A binder for this site must cover exposed nonpolar side chains while accommodating the charged and polar groups beside them. The target is a UBC core domain-containing protein from Thermoplasmata, and the binder is a helical minibinder of 71 residues. Every structure, and every gain, loss or neutral result described here, is a computational estimate, not a measurement.

Target sequence: MGLPKQVLVRRINNELGQCSEYLEADLPAIPEDARFPLEIRIDLVNHPAYVSEDRMSRKHACRLIISEEYPFRKPEARWITPIFHPNIMMPEDGGYVCLRTLDDWSFGSSMLAFVKSLEHLIGDPRPKNPFGTESCLAASRFFSDNPLGMEMSVSYGGR

Starting binder sequence: SSDLTKEEQEEYKAEIRELLPKLQALSSEFDKFAQDVYELFDENEELPEELAKLIIKASEQFIKKEEAKQQ

Here is the predicted structure of the unmutated complex.
């Protein structure tokens, strides 16, 4: 059970408008008859993060998943681009994000706050409690050995 | 169910009206949520009982959590 559908859709459209820097410029408004859960692509550009042990990228994307029980159920995220991070599974493993590493969420929080929490996380790996997948465990060891692992010491297009 | 009497509707609305300022005092993030709830009341739609209970429960849980932080 959640907000009436008309109210819910109106709220989501307003909140997505506040996230415009992370969305495609011509994203259509969510119609009142939309099927839930909604899945919206979020792009994080100009955010260096490892995509492998030896390579970084400044461009990352995830799928934002919004329940019809929003805001009483917080959004979810699924990573869709390569990532080497202790708290974010690579897409081949499902792209799950460790909920305990995101900023606090409450039913008063905005969609923008959730997206900014994701943005903060990709730049601040938390190696002490990784997911148990092979990539997350490898990333945990890597960032435990290299606390400043966001340094630009690996190749971006050849350097 | 969703068929609340007029008196039951007003009792739920009154309880929610007491909770919303407490939420806003604890966090300004609730200013937008409170506005949305007041608009639901003004649109003269019946408030489904399940939604009223959800708002109350979520509000009371948040308030209790925040008050525990101050202790």
């Amino acid at each position: 059970m959640g907000l009436p559908k008309q109210v819910l859709v109106r709220r989501i459209n307003n909140e997505l408008g506040q996230c415009s820097e992370y969305l495609e410029a011509d994203l259509p408004a969510i119609p009142e008859d939309a099927r839930f859960p909604l899945e919206i692509r979020i792009d994080l550009v100009n955010h260096p993060a490892y995509v492998s042990e030896d390579r970084m990228s400044r461009k990352h994307a995830c799928r934002l998943i919004i329940s019809e029980e929003y805001p009483f159920r917080k959004p979810e995220a699924r990573w869709i681009t390569p990532i080497f991070h202790p708290n974010i599974m690579m897409p081949e493993d499902g792209g799950y994000v460790c909920l305990r590493t995101l900023d606090d969420w409450s039913f008063g929080s905005s969609m923008l706050a959730f997206v900014k929490s994701l943005e903060h996380l990709i730049g601040d790996p938390r190696p002490k409690n990784p997911f148990g997948t092979e990539s997350c465990l490898a990333a945990s060891r890597f960032f435990s050995d290299n606390p400043l692992g966001m340094e630009m010491s690996v190749s971006y297009g050849g350097r | 169910s969703s068929d609340l009497t007029k008196e039951e509707q007003e009792e739920y609305k009154a309880e929610i009206r007491e909770l919303l300022p407490k939420l806003q005092a604890l966090s300004s993030e609730f200013d937008k949520f409170a506005q949305d709830v007041y608009e639901l009341f003004d649109e003269n739609e019946e408030l489904p009982e399940e939604l009223a209970k959800l708002i109350i429960k979520a509000s009371e849980q948040f308030i209790k959590k925040e008050e525990a932080k101050q202790q």

The site combines target loops carrying Pro4, Pro71, Phe72 and Phe107 with a helix carrying Val7, Arg10 and Arg11. Each variant is compared with the working design, the best so far, which is initially the starting binder.

## Variant 1

L54W with A58W is predicted to weaken binding greatly. On binder helix 3, Leu54 rests against target Phe72, and Ala58 against Phe72 and Phe107. The variant cannot be placed reliably, perhaps because two indole rings overfill this space.

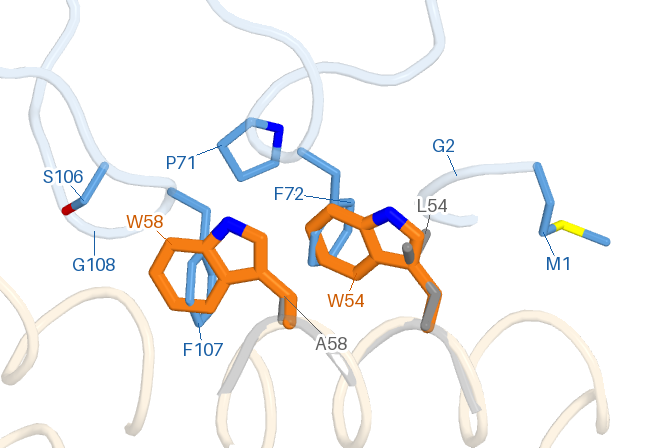
L54W and A58W overlaid on the earlier pose near target Phe72 and Phe107, with old side chains gray, new ones orange and target residues blue. Only one of the repeated predictions is pictured each time, with dashes for its possible hydrogen bonds; the text follows the consensus of the predictions, so the two can differ.

## Variant 2

With D36Y and L51G, binding drops sharply, per the model. Binder Asp36 on helix 2 forms a salt bridge with target Arg11, and binder Leu51 on helix 3 covers target Pro4. The variant's position is uncertain. Tyrosine lacks the charge and glycine the side chain, so either could be responsible.

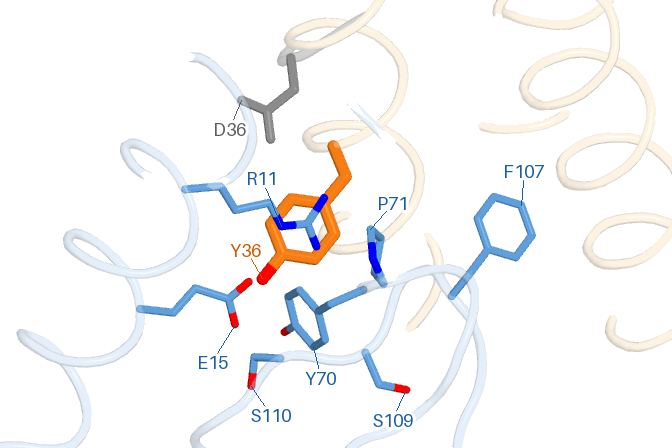
D36Y overlaid on the earlier pose near target Arg11, Glu15 and Pro71.

## Variant 3

The model estimates that F33I with A58P greatly diminishes binding. Binder Phe33 on helix 2 spans target Pro71, Phe72 and Phe107, and binder Ala58 meets both rings. No dependable complex emerges. Isoleucine probably covers less of this cluster, and proline may distort helix 3.

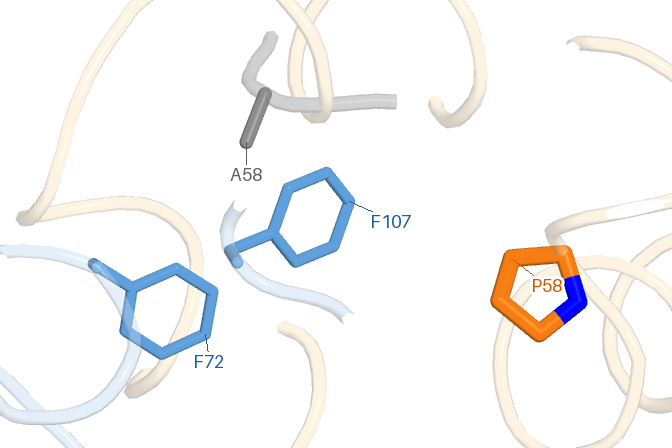
A58P overlaid on the earlier pose beside target Phe72 and Phe107.

## Variant 4

In the E43Y, F62Y variant, predicted binding is roughly preserved. Binder position 43 makes no lasting contact with either side chain, and Tyr62 meets target Ser106 as Phe62 does. Binder Glu29 leaves target Ser109 at little apparent cost. Neither change is kept.

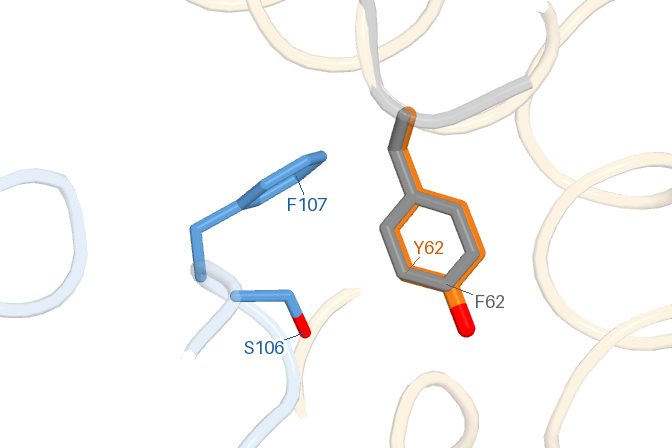
F62Y beside target Ser106 and Phe107.

## Variant 5

L51Y with L54M is expected to weaken binding. The binder's two leucines cover target Pro4 and Phe72, respectively, whereas their replacements have no reliable placement. Both new side chains are largely nonpolar, which suggests that shape also matters here.

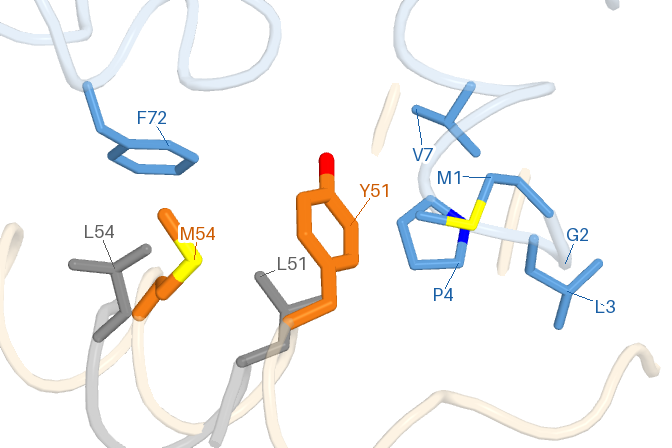
L51Y and L54M near target Met1, Pro4 and Phe72.

## Variant 6

With E29R and D36Y, modelled binding falls steeply. Binder Glu29 lies against target Ser109, and binder Asp36 pairs with target Arg11. The variant's pose is unresolved. Both changes remove negative charge from helix 2, plausibly a poor match for the target's arginines.

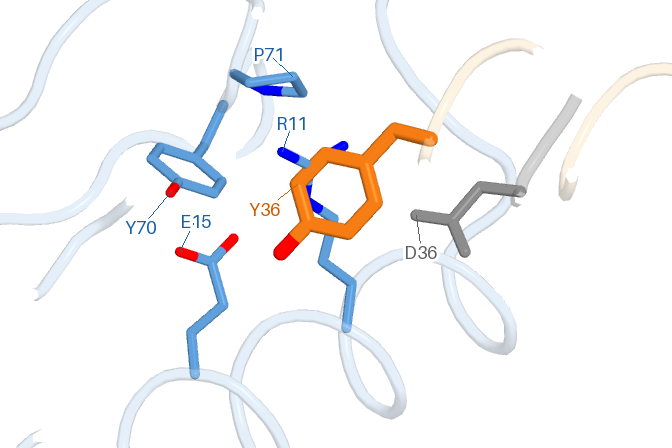
D36Y overlaid on the earlier pose near target Arg11, Glu15, Tyr70 and Pro71.

## Variant 7

The model estimates that K32L with E43K boosts binding. Neither original helix 2 residue holds a steady contact. Binder Leu32 now lies against target Arg11 and Glu15, and binder Lys43 hydrogen-bonds to target Gln6. The binder's Asp36 also settles against target Leu3 and Arg11, and its Glu39 against Val7, while its Glu29 leaves Ser109.

Leucine may suit the aliphatic stems of these charged residues better than lysine, which would repel Arg11, although neither change is tested alone. Both enter the working design.

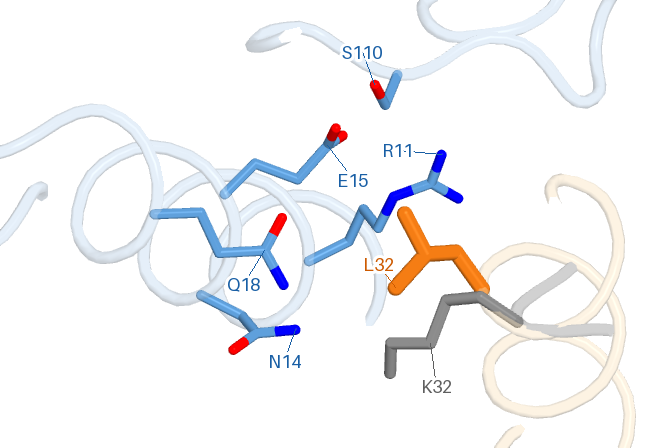
K32L near target Arg11, Asn14 and Glu15.

## Variant 8

In the A52L, F62Y variant, predicted binding is greatly diminished. Binder position 52 on helix 3 stays clear of the target, and Tyr62 retains target Ser106. However, binder Leu32 loses its packing with target Arg11, as does binder Asp36 with Leu3 and Arg11. F62Y appeared in a neutral pair earlier, and the local contacts do not explain this loss.

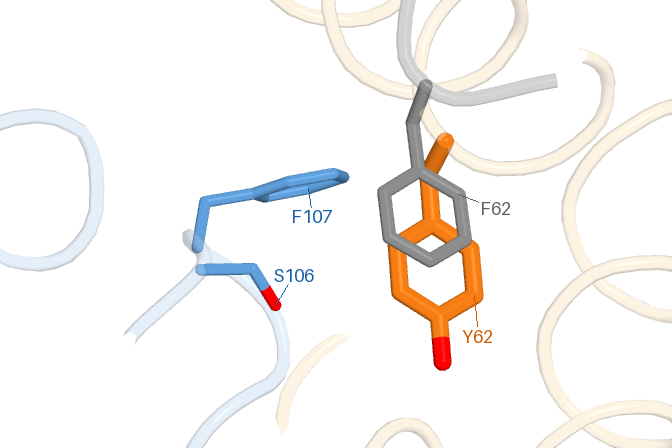
F62Y next to target Ser106 and Phe107.

## Variant 9

Q35S with L47I is predicted to weaken binding severely. Neither binder position 35 on helix 2 nor position 47 in the following loop engages the target steadily, before or after. The contacts offer no explanation, though an effect on the binder's fold is possible.

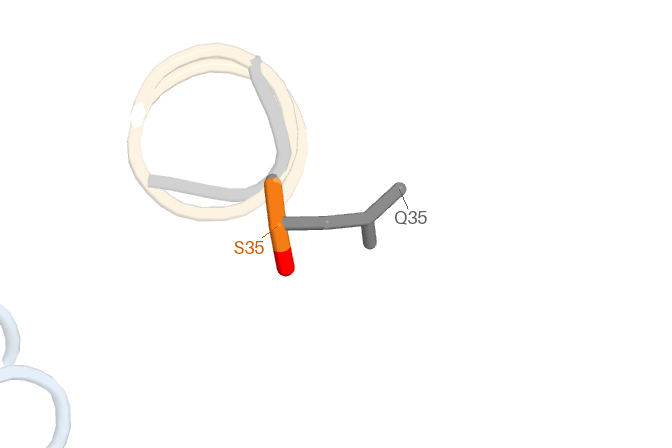
Q35S, with no target residue close enough to be drawn.

## Variant 10

With L40F and E45D, binding drops markedly, per the model. On helix 2, binder Phe40 keeps leucine's contact with target Pro4 and adds Val7, while loop residue 45 loses a marginal contact with target Gln6. Binder Ala58 gains target Phe72, but binder Asp36, Glu39 and Lys43 lose target Leu3, Val7 and Gln6, respectively. The larger ring may displace its neighbors.

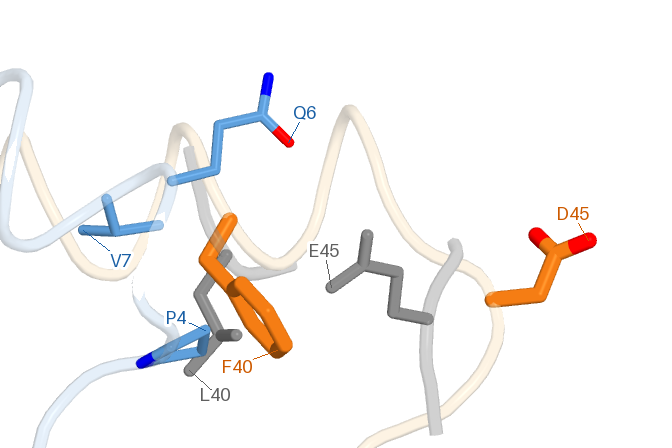
L40F and E45D near target Pro4, Gln6 and Val7.

## Variant 11

The model estimates that N44F with A58S improves binding. Binder loop residue Asn44 has no stable contact, whereas Phe44 covers target Pro4 and Val7. Binder Ser58 meets target Phe107 as alanine does, and binder Lys43 loses its hydrogen bond to target Gln6. Added nonpolar coverage is a plausible cause, but the changes are not separated. Both join the working design.

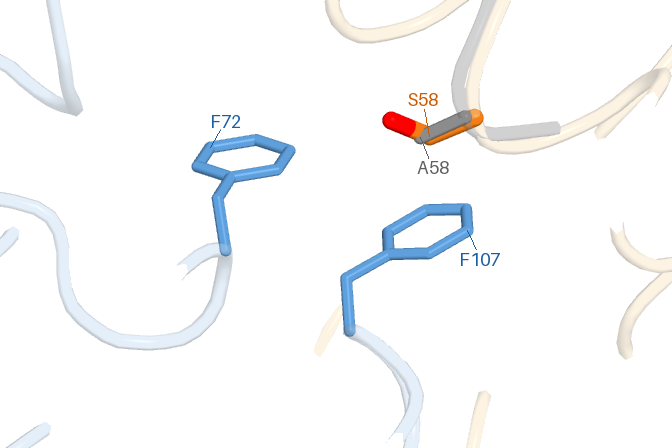
A58S beside target Phe72 and Phe107.

## Variant 12

In the D36V, S58D variant, predicted binding is far weaker. Binder Asp36 contacts target Leu3 and Val7 and pairs with Arg11, while binder Ser58 adjoins target Phe107. No trustworthy pose is found. Valine cannot form the salt bridge, and a carboxylate is probably costly to bury against an aromatic ring.

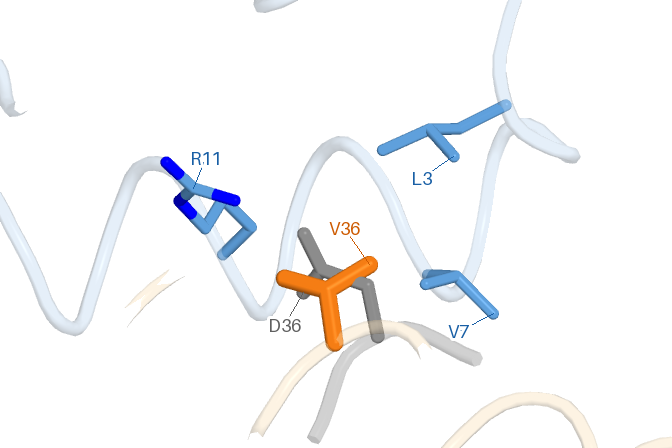
D36V near target Leu3, Val7 and Arg11.

## Variant 13

L40Y with K65L is expected to weaken binding greatly. Binder Tyr40 meets target Pro4 just as leucine does, while Leu65 on helix 3 forfeits lysine's salt bridge to target Asp104. The lost charge pair may matter, as may a second aromatic replacement at position 40.

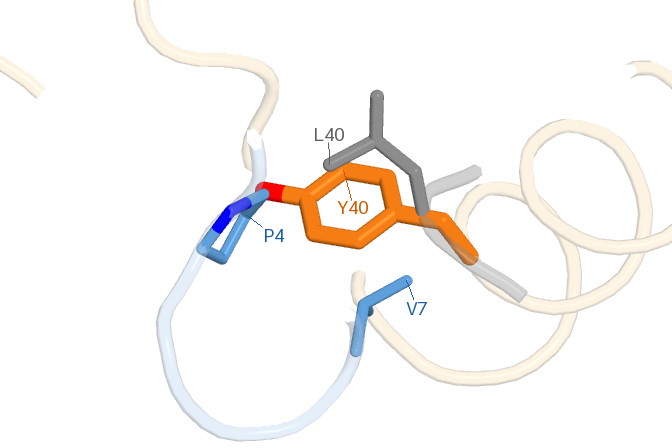
L40Y beside target Pro4 and Val7.

## Variant 14

With F33Y and L51N, modelled binding drops sharply. Binder Phe33 sits against target Pro71, Phe72 and Phe107, while binder Leu51 now only grazes target Met1 through Pro4 and Phe72. The variant's placement is uncertain. Both changes bring polar groups into largely nonpolar surroundings, which may carry a desolvation cost.

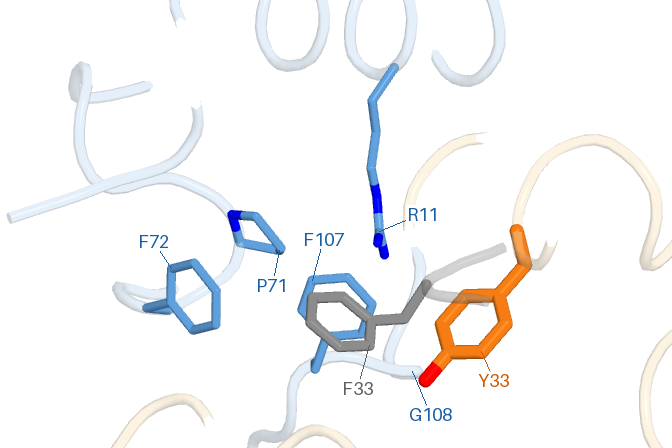
F33Y near target Pro71, Phe72 and Phe107.

## Variant 15

The model estimates that L32I with S59V greatly diminishes binding. Binder Leu32 currently contacts target Arg11 and Ser110; isoleucine keeps only Arg11. Binder Val59 firms up serine's slight contact with target Phe107, and binder Leu51 gains target Met1. However, binder Phe33, Asp36 and Ile55 lose target Pro71, Leu3 and Phe72, respectively. The two β-branched residues may fit their helices poorly.

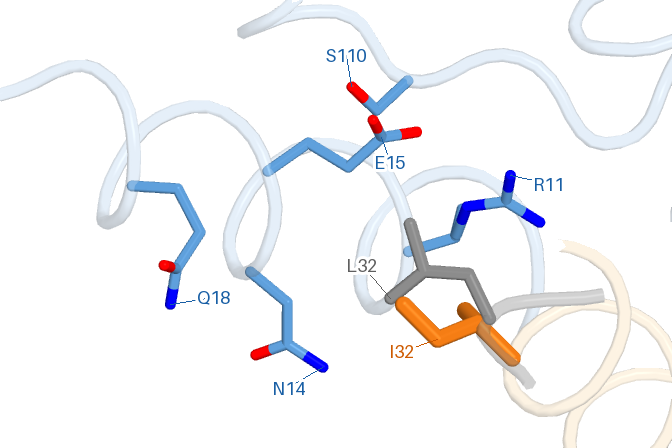
L32I near target Arg11, Glu15 and Ser110.

## Variant 16

In the F30V, F44L variant, predicted binding is much reduced. Binder Phe30 on helix 2 covers target Phe107 and Gly108, and binder Phe44 covers target Pro4 and Val7. The complex is no longer modelled reliably. Smaller aliphatic side chains probably leave these surfaces less well covered.

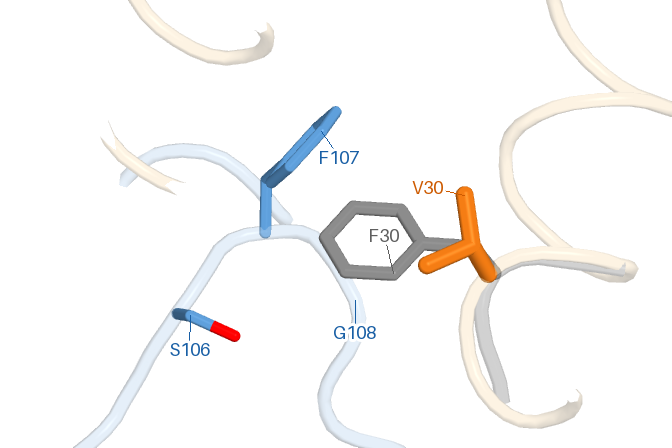
F30V near target Ser106, Phe107 and Gly108.

## Variant 17

E50N with L51N is predicted to weaken binding. Binder position 50 on helix 3 loses target Met1, while Asn51 trades leucine's light contacts for a hydrogen bond to the backbone of target Gly2. Binder Phe33, Phe44 and Ile55 lose target Pro71, Val7 and Phe72, respectively. The new bond apparently does not offset the lost packing.

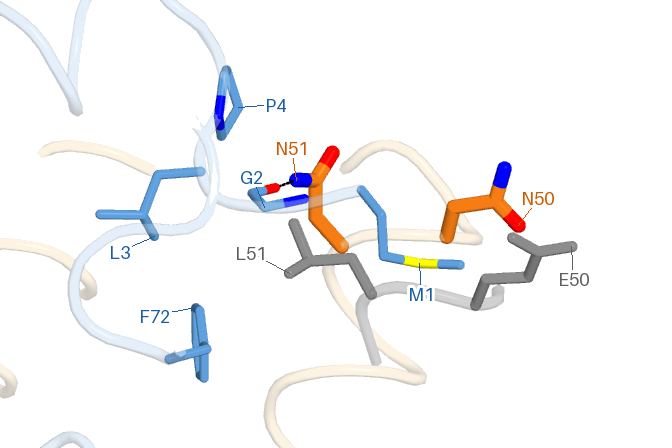
E50N and L51N near target Met1, Gly2 and Pro4.

## Variant 18

With A52L and E66K, binding rises, per the model. Neither helix 3 position contacts the target steadily, before or after. Binder Leu40 gains target Val7, while binder Phe44 loses it and binder Asp36 loses both Val7 and Leu3. These shifts do not explain the gain, and A52L fared poorly alongside F62Y, so context seems to matter. Both changes enter the working design.

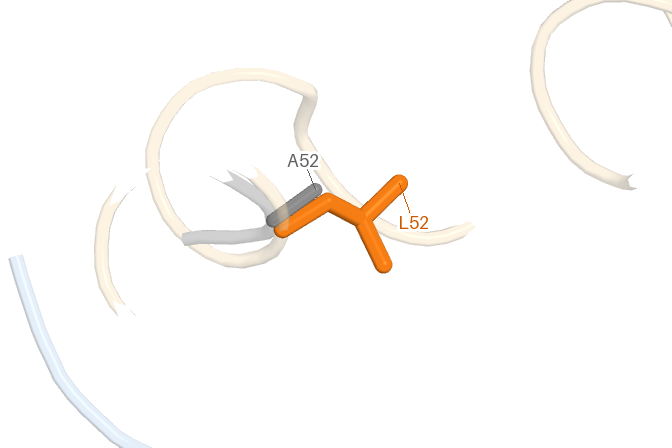
A52L, with no target residue near enough to be shown.

## Variant 19

The model estimates that L23Q with D36T greatly diminishes binding. On helix 1, binder Gln23 loses leucine's contact with target Phe107. Binder Asp36 now forms salt bridges with target Arg10 and Arg11, whereas Thr36 only hydrogen-bonds to Arg11 and touches Leu3. Binder Leu32 gains target Glu15. The neutral hydroxyl probably substitutes poorly for the carboxylate, though L23Q may share responsibility.

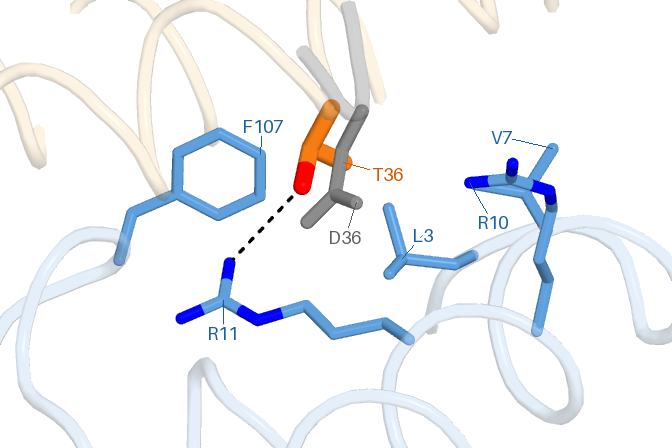
D36T near target Leu3, Arg10 and Arg11.

## The resulting design

The best design is variant 18, which carries K32L, E43K, N44F, A52L, A58S and E66K. Its interface is modelled with confidence, and its predicted binding is far better than that of the starting binder.

Final binder sequence: SSDLTKEEQEEYKAEIRELLPKLQALSSEFDLFAQDVYELFDKFEELPEELLKLIIKSSEQFIKKKEAKQQ

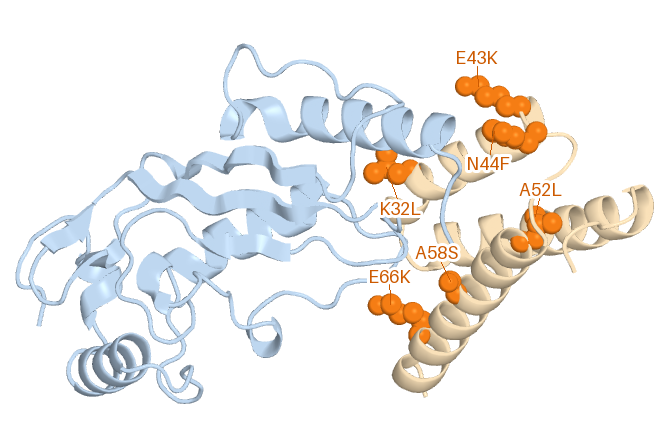
The final complex, with the target pale blue, the binder pale orange and side chains that differ from the start as orange spheres.

The predictions favor nonpolar coverage of the target's Pro71, Phe72 and Phe107, supplied by binder Phe30 and Phe33 together with Leu23, Leu54 and Ile55. Binder position 58 appears to need a small, uncharged side chain such as alanine or serine. Around target Pro4 and Val7, the favored binder residues are Leu40 and Phe44, with leucine retained nearby at 51.

The predictions also favor matched charges: binder Asp36 facing target Arg10 and Arg11, binder Glu39 facing Arg10, and binder Lys65 facing target Asp104. Binder Leu32 adds a nonpolar surface alongside target Arg11.

Because changes come in pairs, individual effects remain inferences. The modelled losses argue against removing the binder's carboxylate at 36, putting aromatic rings at 40, shrinking or hydroxylating the phenylalanine at 33, replacing Leu51, and placing bulk, proline or charge at 58.